# Mutating an antibody against a Proteus terrae tail fiber assembly protein

The target is a tail fiber assembly protein from Proteus terrae. Its site combines short strands, neighboring loops and a helical face, with hydrophobic side chains set among charged ones.

Target sequence: MIFFSKTENGFFDTDAHKYELPHDVVEIDETSYKNIISQHKNYGFLISSNDDGFPILIDTSIEQKKAENISFLSSELDRTEDAIKKLKRVIDRNIATEEERQHFDDLEVYSIELMRVRNQDGFPLKATFPNLPAWFK

Starting antibody Fv: VH: QVQLVQSGAEVKKPGSSVKVSCKVSGGSLNRLYINWVRQAPGQGLEWMGRINLISGFTNYAQKFQGRVTITADESTSTAYMELSSLRSEDTAVYYCARQLQYDPLDIWGQGTMVTVSS VL: DIQMTQSPSSLSASVGDRVTITCQASQDIFDLLNWYQHKPGKAPNLLISDASRLQTGVPSRFSGSGSGTHFTFTISSLQPEDIATYYCQHNFDLSQATFGQGTKLEIK

Predicted complex (target, then binder):
């Protein structure tokens, strides 16, 4: 017998396994199980649940692309601002080396270009990121 | 990029316990399972159990039922495997491996050598 | 529990040979079978998922086929770097993830 758990977002086969099931399982026929697994592995759907505890499929390709672009933008902005903050100390005290001034200028431009990414048409599904300064890895 | 980083090698006496950690860095914890797999010298890969990192729900291989305890700390993205009543045949490399729902075990920890000797 | 039986347990072949390893499940697991390569001192490496899906970066000489209870793993032209132990493993449900006993591959 095949069961689905909303809490685990997954299936348990009692014919192959003797252990206790999650408390929230519903019985699923083999045809439905096969179809759901096939959609998950062949088309990239995530297995989730409805309010009644039955399995549903979520097309996450669009949401995943959006999330990846948002996460990348946030991460690059954070590390760029941190680097700018460190260099600003020597810039403000007028003791920066020529290399430090160039790095500061590079990061300021990169930061501005990053901030404009969220204003692009189709963001966050579509995003074009600025080129990374070669020294800023 | 997702990485799994395990705790360091351990030397244990028979009858004691060992607890190995596996920290997940990068990526979402949603629908994520951590599997524990070991290999004793001259033996094949042996699945020990798995945990849902968010719900804490566990499944254990029958061979290890009663001796293995797998736990998780969602706030630190870390899974733990504790094996009790250690014997010399428990000397092995212990791996953690990630599983996103029904995906294969695609990302593995570096392994933790556990040596059980008197 | 679902048992996975690999054949052969060990295999000796020459560079350039076609190598075939089989895996048999004790019940229908659809195509939910994966193949791993394991070299001493390293973590296992996923080669093939879902019976036949070659992983990114894996050489095209590796292939897999089958469904239901009978699965085949093939190396079309054996290379020296393919010395390893090979494992099948299933993800049929969340209760278990059983490995086959492994096939040790050596070069003659």
């Amino acid at each position: 017998m095949i069961f689905f758990s909303k809490t685990e977002n997954g299936f348990f086969d009692t014919d192959a396994h003797k252990y206790e099931l999650p408390h929230d399982v519903v019985e699923i026929d083999e045809t439905s199980y096969k179809n759901i697994i096939s959609q998950h592995k062949n088309y990239g759907f995530l297995i989730s649940s409805n309010d009644d505890g039955f399995p549903i499929l979520i097309d996450t390709s669009i949401e995943q692309k959006k999330a990846e672009n948002i996460s990348f933008l946030s991460s690059e902005l954070d590390r760029t601002e941190d680097a700018i903050k460190k260099l600003k100390r020597v810039i403000d005290r007028n003791i920066a080396t020529e290399e430090e001034r160039q790095h500061f200028d590079d990061l300021e431009v990169y930061s501005i270009e990053l901030m404009r990414v969220r204003n692009q048409d189709g963001f966050p599904l579509k995003a074009t990121f600025p080129n990374l300064p070669a020294w800023f890895k | 990029q997702v990485q799994l980083v395990q705790s360091g090698a351990e030397v244990k006496k028979p009858g004691s316990s060992v607890k190995v950690s596996c920290k997940v860095s990068g990526g979402s914890l949603n629908r994520l399972y951590i599997n524990w797999v070991r290999q004793a010298p001259g033996q094949g890969l042996e699945w020990m159990g798995r945990i849902n990192l968010i719900s804490g729900f566990t499944n254990y291989a029958q061979k290890f039922q009663g001796r293995v305890t797998i736990t998780a700390d969602e706030s630190t993205s870390t899974a733990y495997m504790e094996l009790s009543s250690l014997r010399s045949e428990d000397t092995a490399v212990y791996y953690c491996a990630r599983q996103l729902q029904y995906d294969p075990l695609d990302i593995w920890g570096q392994g933790t050598m556990v040596t059980v000797s008197s | 529990d679902i048992q996975m039986t690999q054949s052969p347990s060990s295999l000796s072949a020459s560079v350039g040979d076609r190598v075939t390893i089989t895996c048999q499940a004790s019940q229908d697991i659809f195509d939910l079978l994966n193949w791993y390569q394991h070299k001493p001192g390293k973590a296992p490496n996923l080669l093939i998922s879902d019976a036949s899906r070659l992983q990114t970066g894996v050489p095209s000489r590796f292939s897999g086929s089958g469904s239901g209870t009978h699965f085949t793993f093939t190396i079309s032209s054996l290379q020296p770097e393919d010395i390893a132990t090979y494992y099948c493993q299933h993800n049929f449900d969340l209760s278990q993830a059983t490995f086959g006993q492994g096939t040790k591959l050596e070069i003659k």

Numbering runs sequentially along each chain. Antibody residues are marked heavy or light, and all others belong to the target. Every structure and outcome here is computed, and none has been checked by experiment. Each round mutates the working design, the best so far, which is initially the starting antibody.

1. What does heavy I54T do in CDR-H2? Predicted binding is about the same, and isoleucine stays. Neither side chain makes steady contact with the target, which probably explains why polarity matters little here.

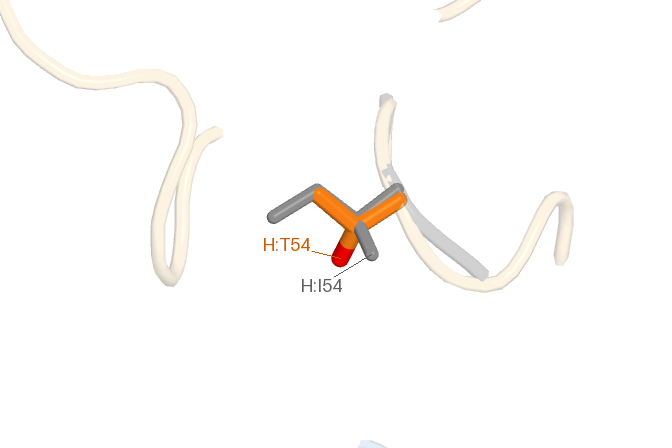
Heavy I54T, with the old side chain gray and the new one orange; target residues, blue in other close-ups, are too distant to be drawn. Only one of the repeated predictions is pictured each time, with dashes for its possible hydrogen bonds; only those that persist from model to model count as bonds in the text.

2. What follows from heavy N52S with light F30D? The pair is predicted to impair binding and is dropped. Heavy Asn52 normally hydrogen-bonds to Glu8, while light Phe30 rests against Tyr33 and Lys34. The variant cannot be placed reliably, and disturbing either contact could be responsible.

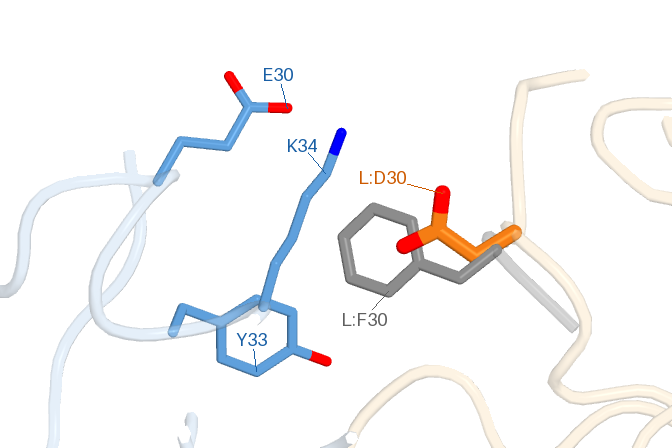
Light F30D beside target Glu30, Tyr33 and Lys34.

3. Does heavy D103L in CDR-H3 make a difference? Predicted stability hardly changes, so aspartate remains. A hydrogen bond to His40 gives way to packing against the same residue, and gains and losses elsewhere appear to balance.

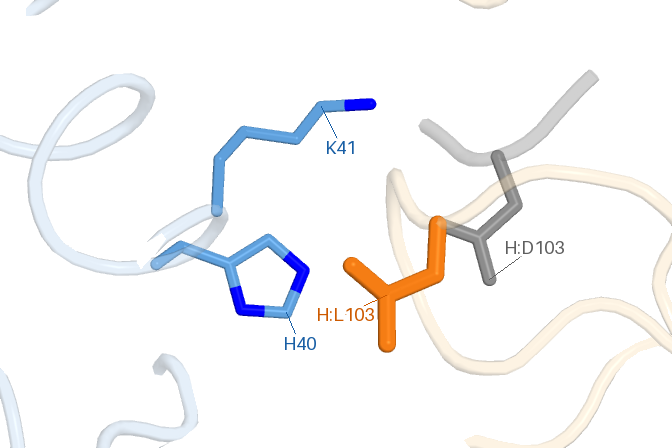
Heavy D103L beside target His40 and Lys41.

4. How do heavy F57I and N59I fare in CDR-H2? They are predicted to destabilize the complex, and neither is kept. Heavy Phe57 lies against Glu8, Phe12, Leu21 and Pro22, whereas heavy Asn59 only grazes Phe12. Losing the broad ring is a plausible cause, though no dependable structure emerges.

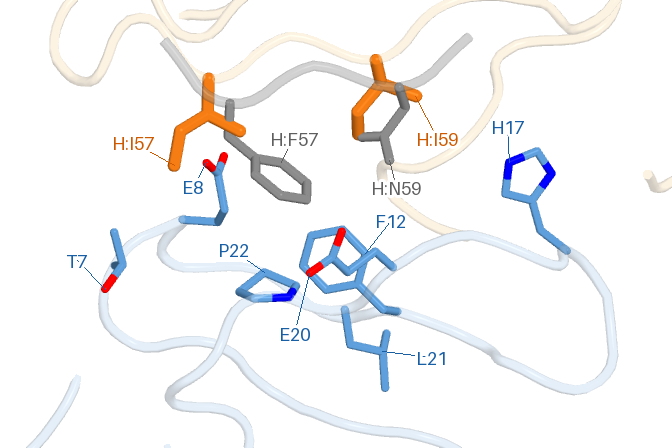
Heavy F57I and N59I near target Glu8, Phe12, Leu21 and Pro22.

5. What about light D50E in CDR-L2? It is predicted to be roughly neutral and is not adopted. Both acids lie against Lys41, so the extra methylene seems to add little.

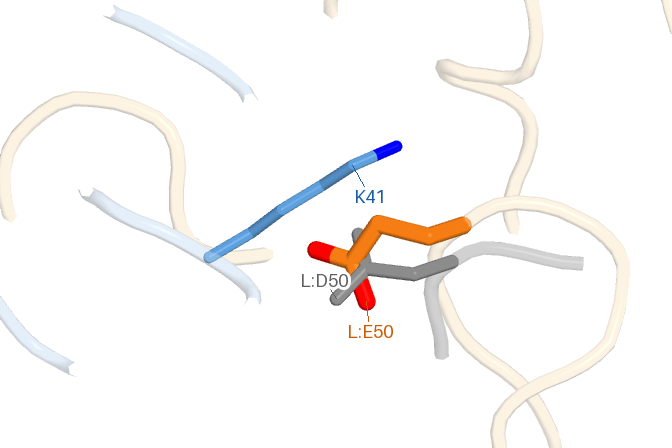
Light D50E beside target Lys41.

6. What happens with light D31F in CDR-L1? It is predicted to improve binding greatly and enters the working design. Aspartate has no lasting target contact, but phenylalanine meets Lys41, whose long hydrocarbon stem can suit a ring. Nearby, light Asp28 gains a salt bridge to Lys34 and light Phe30 shifts from Tyr33 to Ile37. These gains apparently outweigh the lost hydrogen bond between heavy Asp103 and His40.

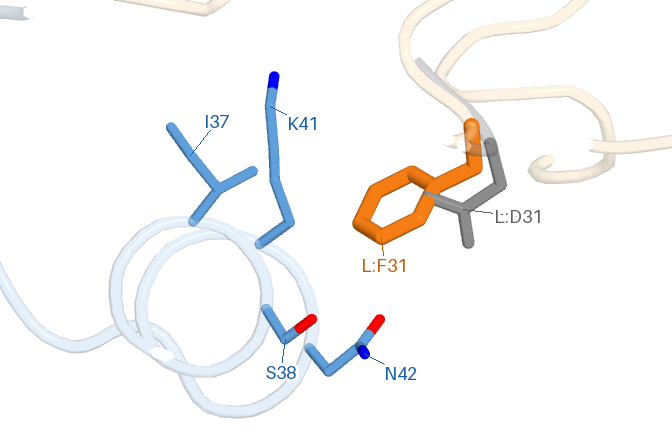
Light D31F with target Ile37, Ser38, Lys41 and Asn42.

7. What comes of heavy Q101N with light D93L? Together they are predicted to stabilize the complex, and both carry forward. In CDR-L3, light Leu93 gives up aspartate's hydrogen bond to the Asp13 backbone, keeps touching Phe12 and Asp13, and adds Ile2, Phe11 and Tyr33. The shorter heavy Asn101 still bonds to the Asn9 backbone but loses Ile47. Leucine's fit to a hydrophobic patch may explain the gain, although neither mutation is tested alone.

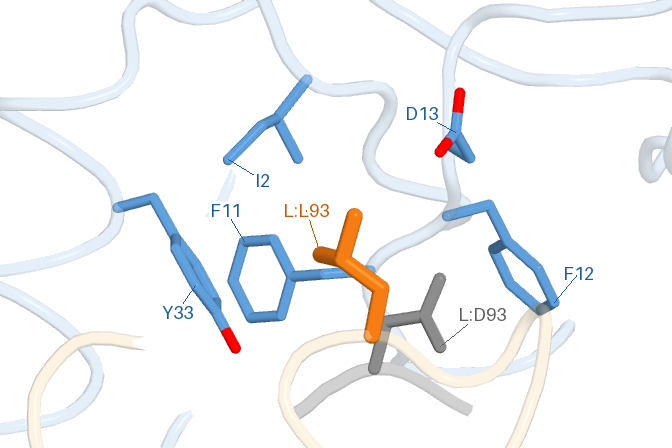
Light D93L with target Ile2, Phe11, Phe12, Asp13 and Tyr33.

8. How does the complex respond to heavy S55H and F57N? The pair is predicted to destabilize it sharply and is discarded. Heavy His55 bonds to the Thr7 backbone in place of serine's bond to Glu8. Heavy Asn57 contacts only Glu8, giving up Phe12, Glu20, Leu21 and Pro22. A small amide probably cannot replace the ring's broad coverage.

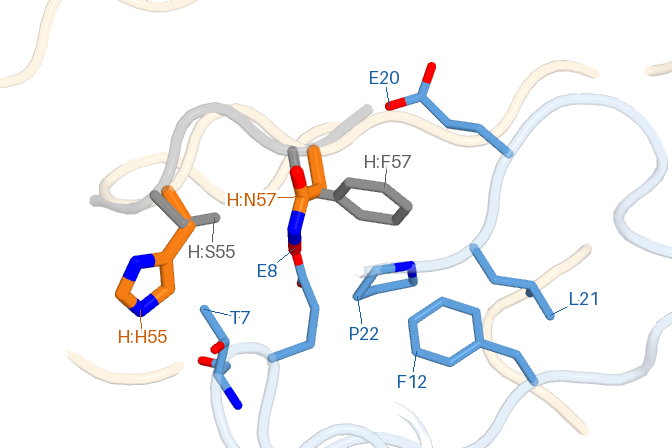
Heavy S55H and F57N near target Thr7, Glu8, Phe12 and Leu21.

9. What do heavy R31H, Y33R and Y102F do together? They are predicted to improve binding, and all join the working design. Heavy His31 rests on Asn9, replacing arginine's bond to the Ile47 backbone. Where tyrosine hydrogen-bonds to Glu8, heavy Arg33 makes a salt bridge and a backbone bond. Heavy Phe102 loses tyrosine's bond to the Asn9 backbone but stays against Phe11, Ile37, His40 and Ile47. Charge pairing may contribute, but the three effects cannot be separated.

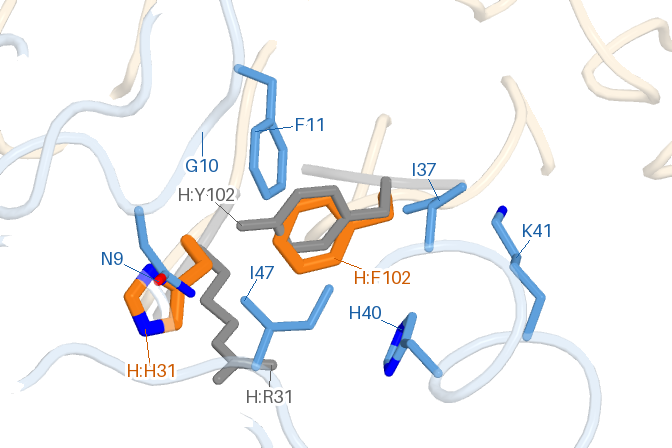
Heavy Y102F and R31H near target Asn9, Phe11, Ile37, His40 and Ile47.

10. Where do heavy F57K and N101L lead? They are predicted to impair binding severely, so the working design stands. Heavy Asn101 by now has no steady partner, while heavy Phe57 covers a largely nonpolar patch that may suit lysine poorly. The variant's placement is too uncertain to confirm this.

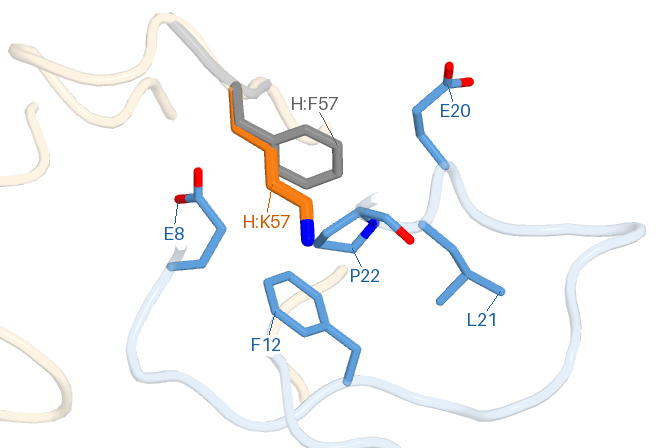
Heavy F57K overlaid on the earlier pose, near target Phe12, Leu21 and Pro22.

11. What is the effect of heavy N52H with light F31Y and D50E? The set is predicted to destabilize the complex greatly and is rejected. It alters heavy Asn52's contact with Glu8, light Phe31's with Ser38 and Lys41, and light Asp50's salt bridge to Lys41, and no reliable arrangement results. Light D50E was neutral alone, which points toward the other mutations, though that was in an earlier design.

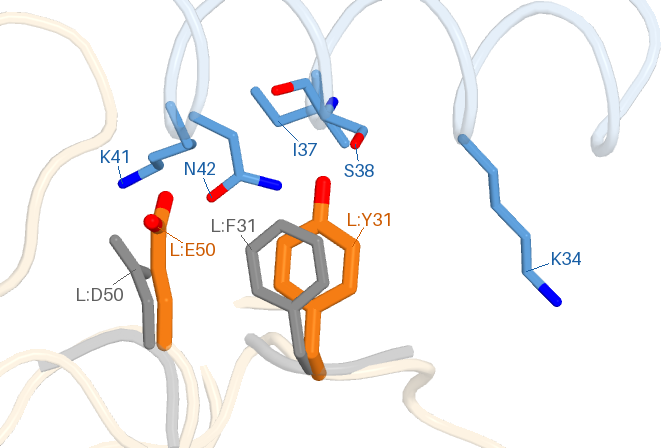
Light F31Y and D50E overlaid on the earlier pose, near target Ser38 and Lys41.

12. How do light N91Y and L93I play out? They are predicted to impair binding heavily and are left behind. Light Tyr91 gains a hydrogen bond to Lys41, where asparagine has no steady contact. However, light Ile93 touches only Ile37, abandoning leucine's patch, and heavy Phe102 loses Ile37. Tyrosine's bulk or isoleucine's branching near the backbone may shift the fit.

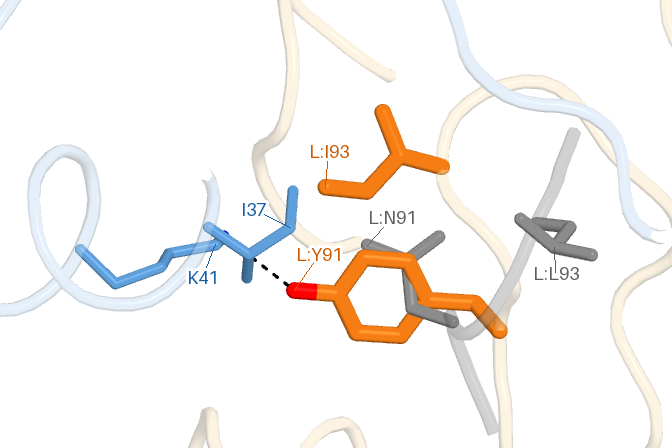
Light N91Y and L93I near target Ile37 and Lys41, with the old binder overlaid on the new pose.

13. What results from heavy H31N with light F92M and L94N? This combination is predicted to destabilize the complex substantially and is not retained. Heavy Asn31 only brushes Asn9. Light Met92 touches Asp13 and Tyr33 but loses its backbone bond to Tyr33. Light Asn94 still meets Gly10 and Phe12, yet the backbone-to-backbone bond with Phe11 gives way to another hydrogen bond. Losing that pairing and putting an amide against Phe12 may both be costly.

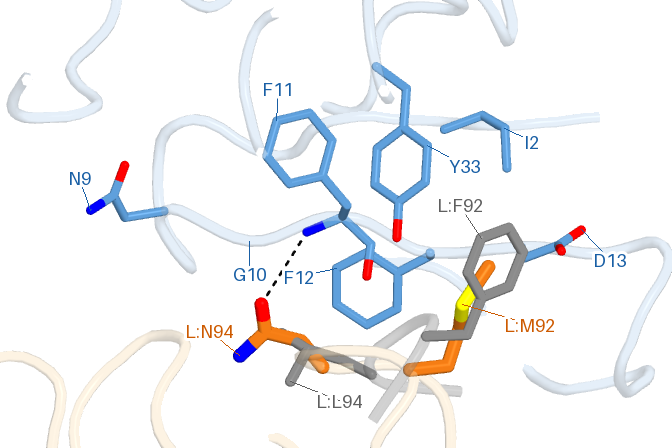
Light F92M and L94N near target Gly10, Phe11, Phe12 and Tyr33.

14. What if heavy F57Y accompanies light D28W and F31E? The three are predicted to impair binding greatly, and none is kept. Tryptophan cannot reproduce light Asp28's salt bridge to Lys34, glutamate removes the ring against Ser38 and Lys41, and tyrosine adds a hydroxyl to the ring facing Phe12. Without a trustworthy structure, the cause stays open.

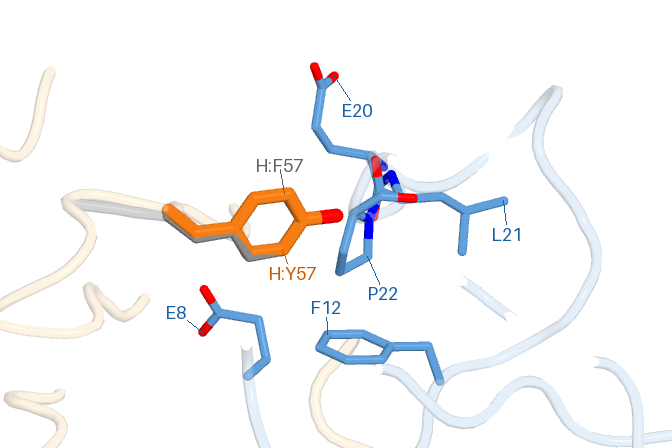
Heavy F57Y overlaid on the earlier pose, near target Glu8, Phe12 and Leu21.

15. What does light F30D do alone? It is predicted to destabilize the complex, so phenylalanine stays. The ring touches Lys34, Ile37 and Ser38, whereas aspartate reaches only Lys34 and forms no salt bridge. Covering the helix seems more useful here than offering an opposite charge, which also fits round 2.

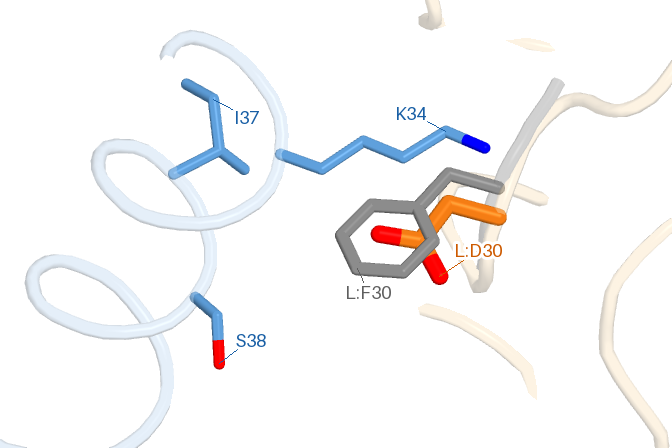
Light F30D beside target Lys34, Ile37 and Ser38.

The best design overall comes from round 9 and is predicted to bind far better than the start. It carries heavy R31H, Y33R, Q101N and Y102F, plus light D31F and D93L.

Final sequence: VH: QVQLVQSGAEVKKPGSSVKVSCKVSGGSLNHLRINWVRQAPGQGLEWMGRINLISGFTNYAQKFQGRVTITADESTSTAYMELSSLRSEDTAVYYCARQLNFDPLDIWGQGTMVTVSS VL: DIQMTQSPSSLSASVGDRVTITCQASQDIFFLLNWYQHKPGKAPNLLISDASRLQTGVPSRFSGSGSGTHFTFTISSLQPEDIATYYCQHNFLLSQATFGQGTKLEIK

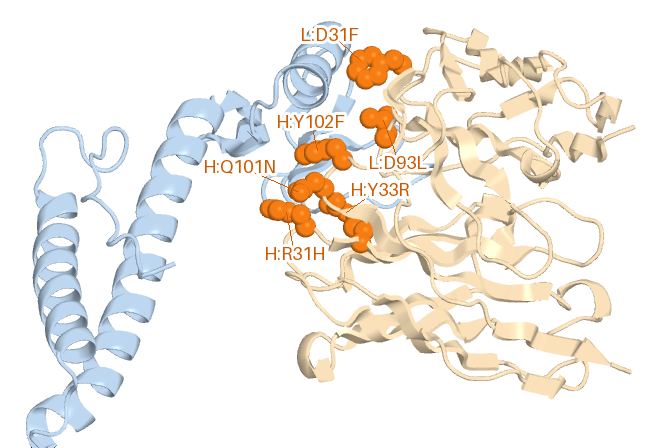
The final complex, with the target pale blue, the binder pale orange and the mutated side chains as orange spheres.

The predictions favor broad hydrophobic coverage of this target. Along the helical face, they favor phenylalanine at light 30 and 31, the choices best supported by single mutations. Around Phe11 and Phe12, they favor leucine at light 93 and 94, with light 94 paired to the target's backbone. Heavy Phe57 covers Phe12, Leu21 and Pro22, while an aromatic ring at heavy 102 spans Phe11, Ile37 and Ile47.

Polar partners complete the modelled interface: heavy Arg33, Asn52 and Ser55 for Glu8, light Asp28 for Lys34, and an acid at light 50 for Lys41. The predictions disfavor aspartate at light 30 or 31, despite the nearby lysines. They also argue against replacing heavy Phe57 or reshaping light 91 to 94, although that evidence comes only from combined mutations.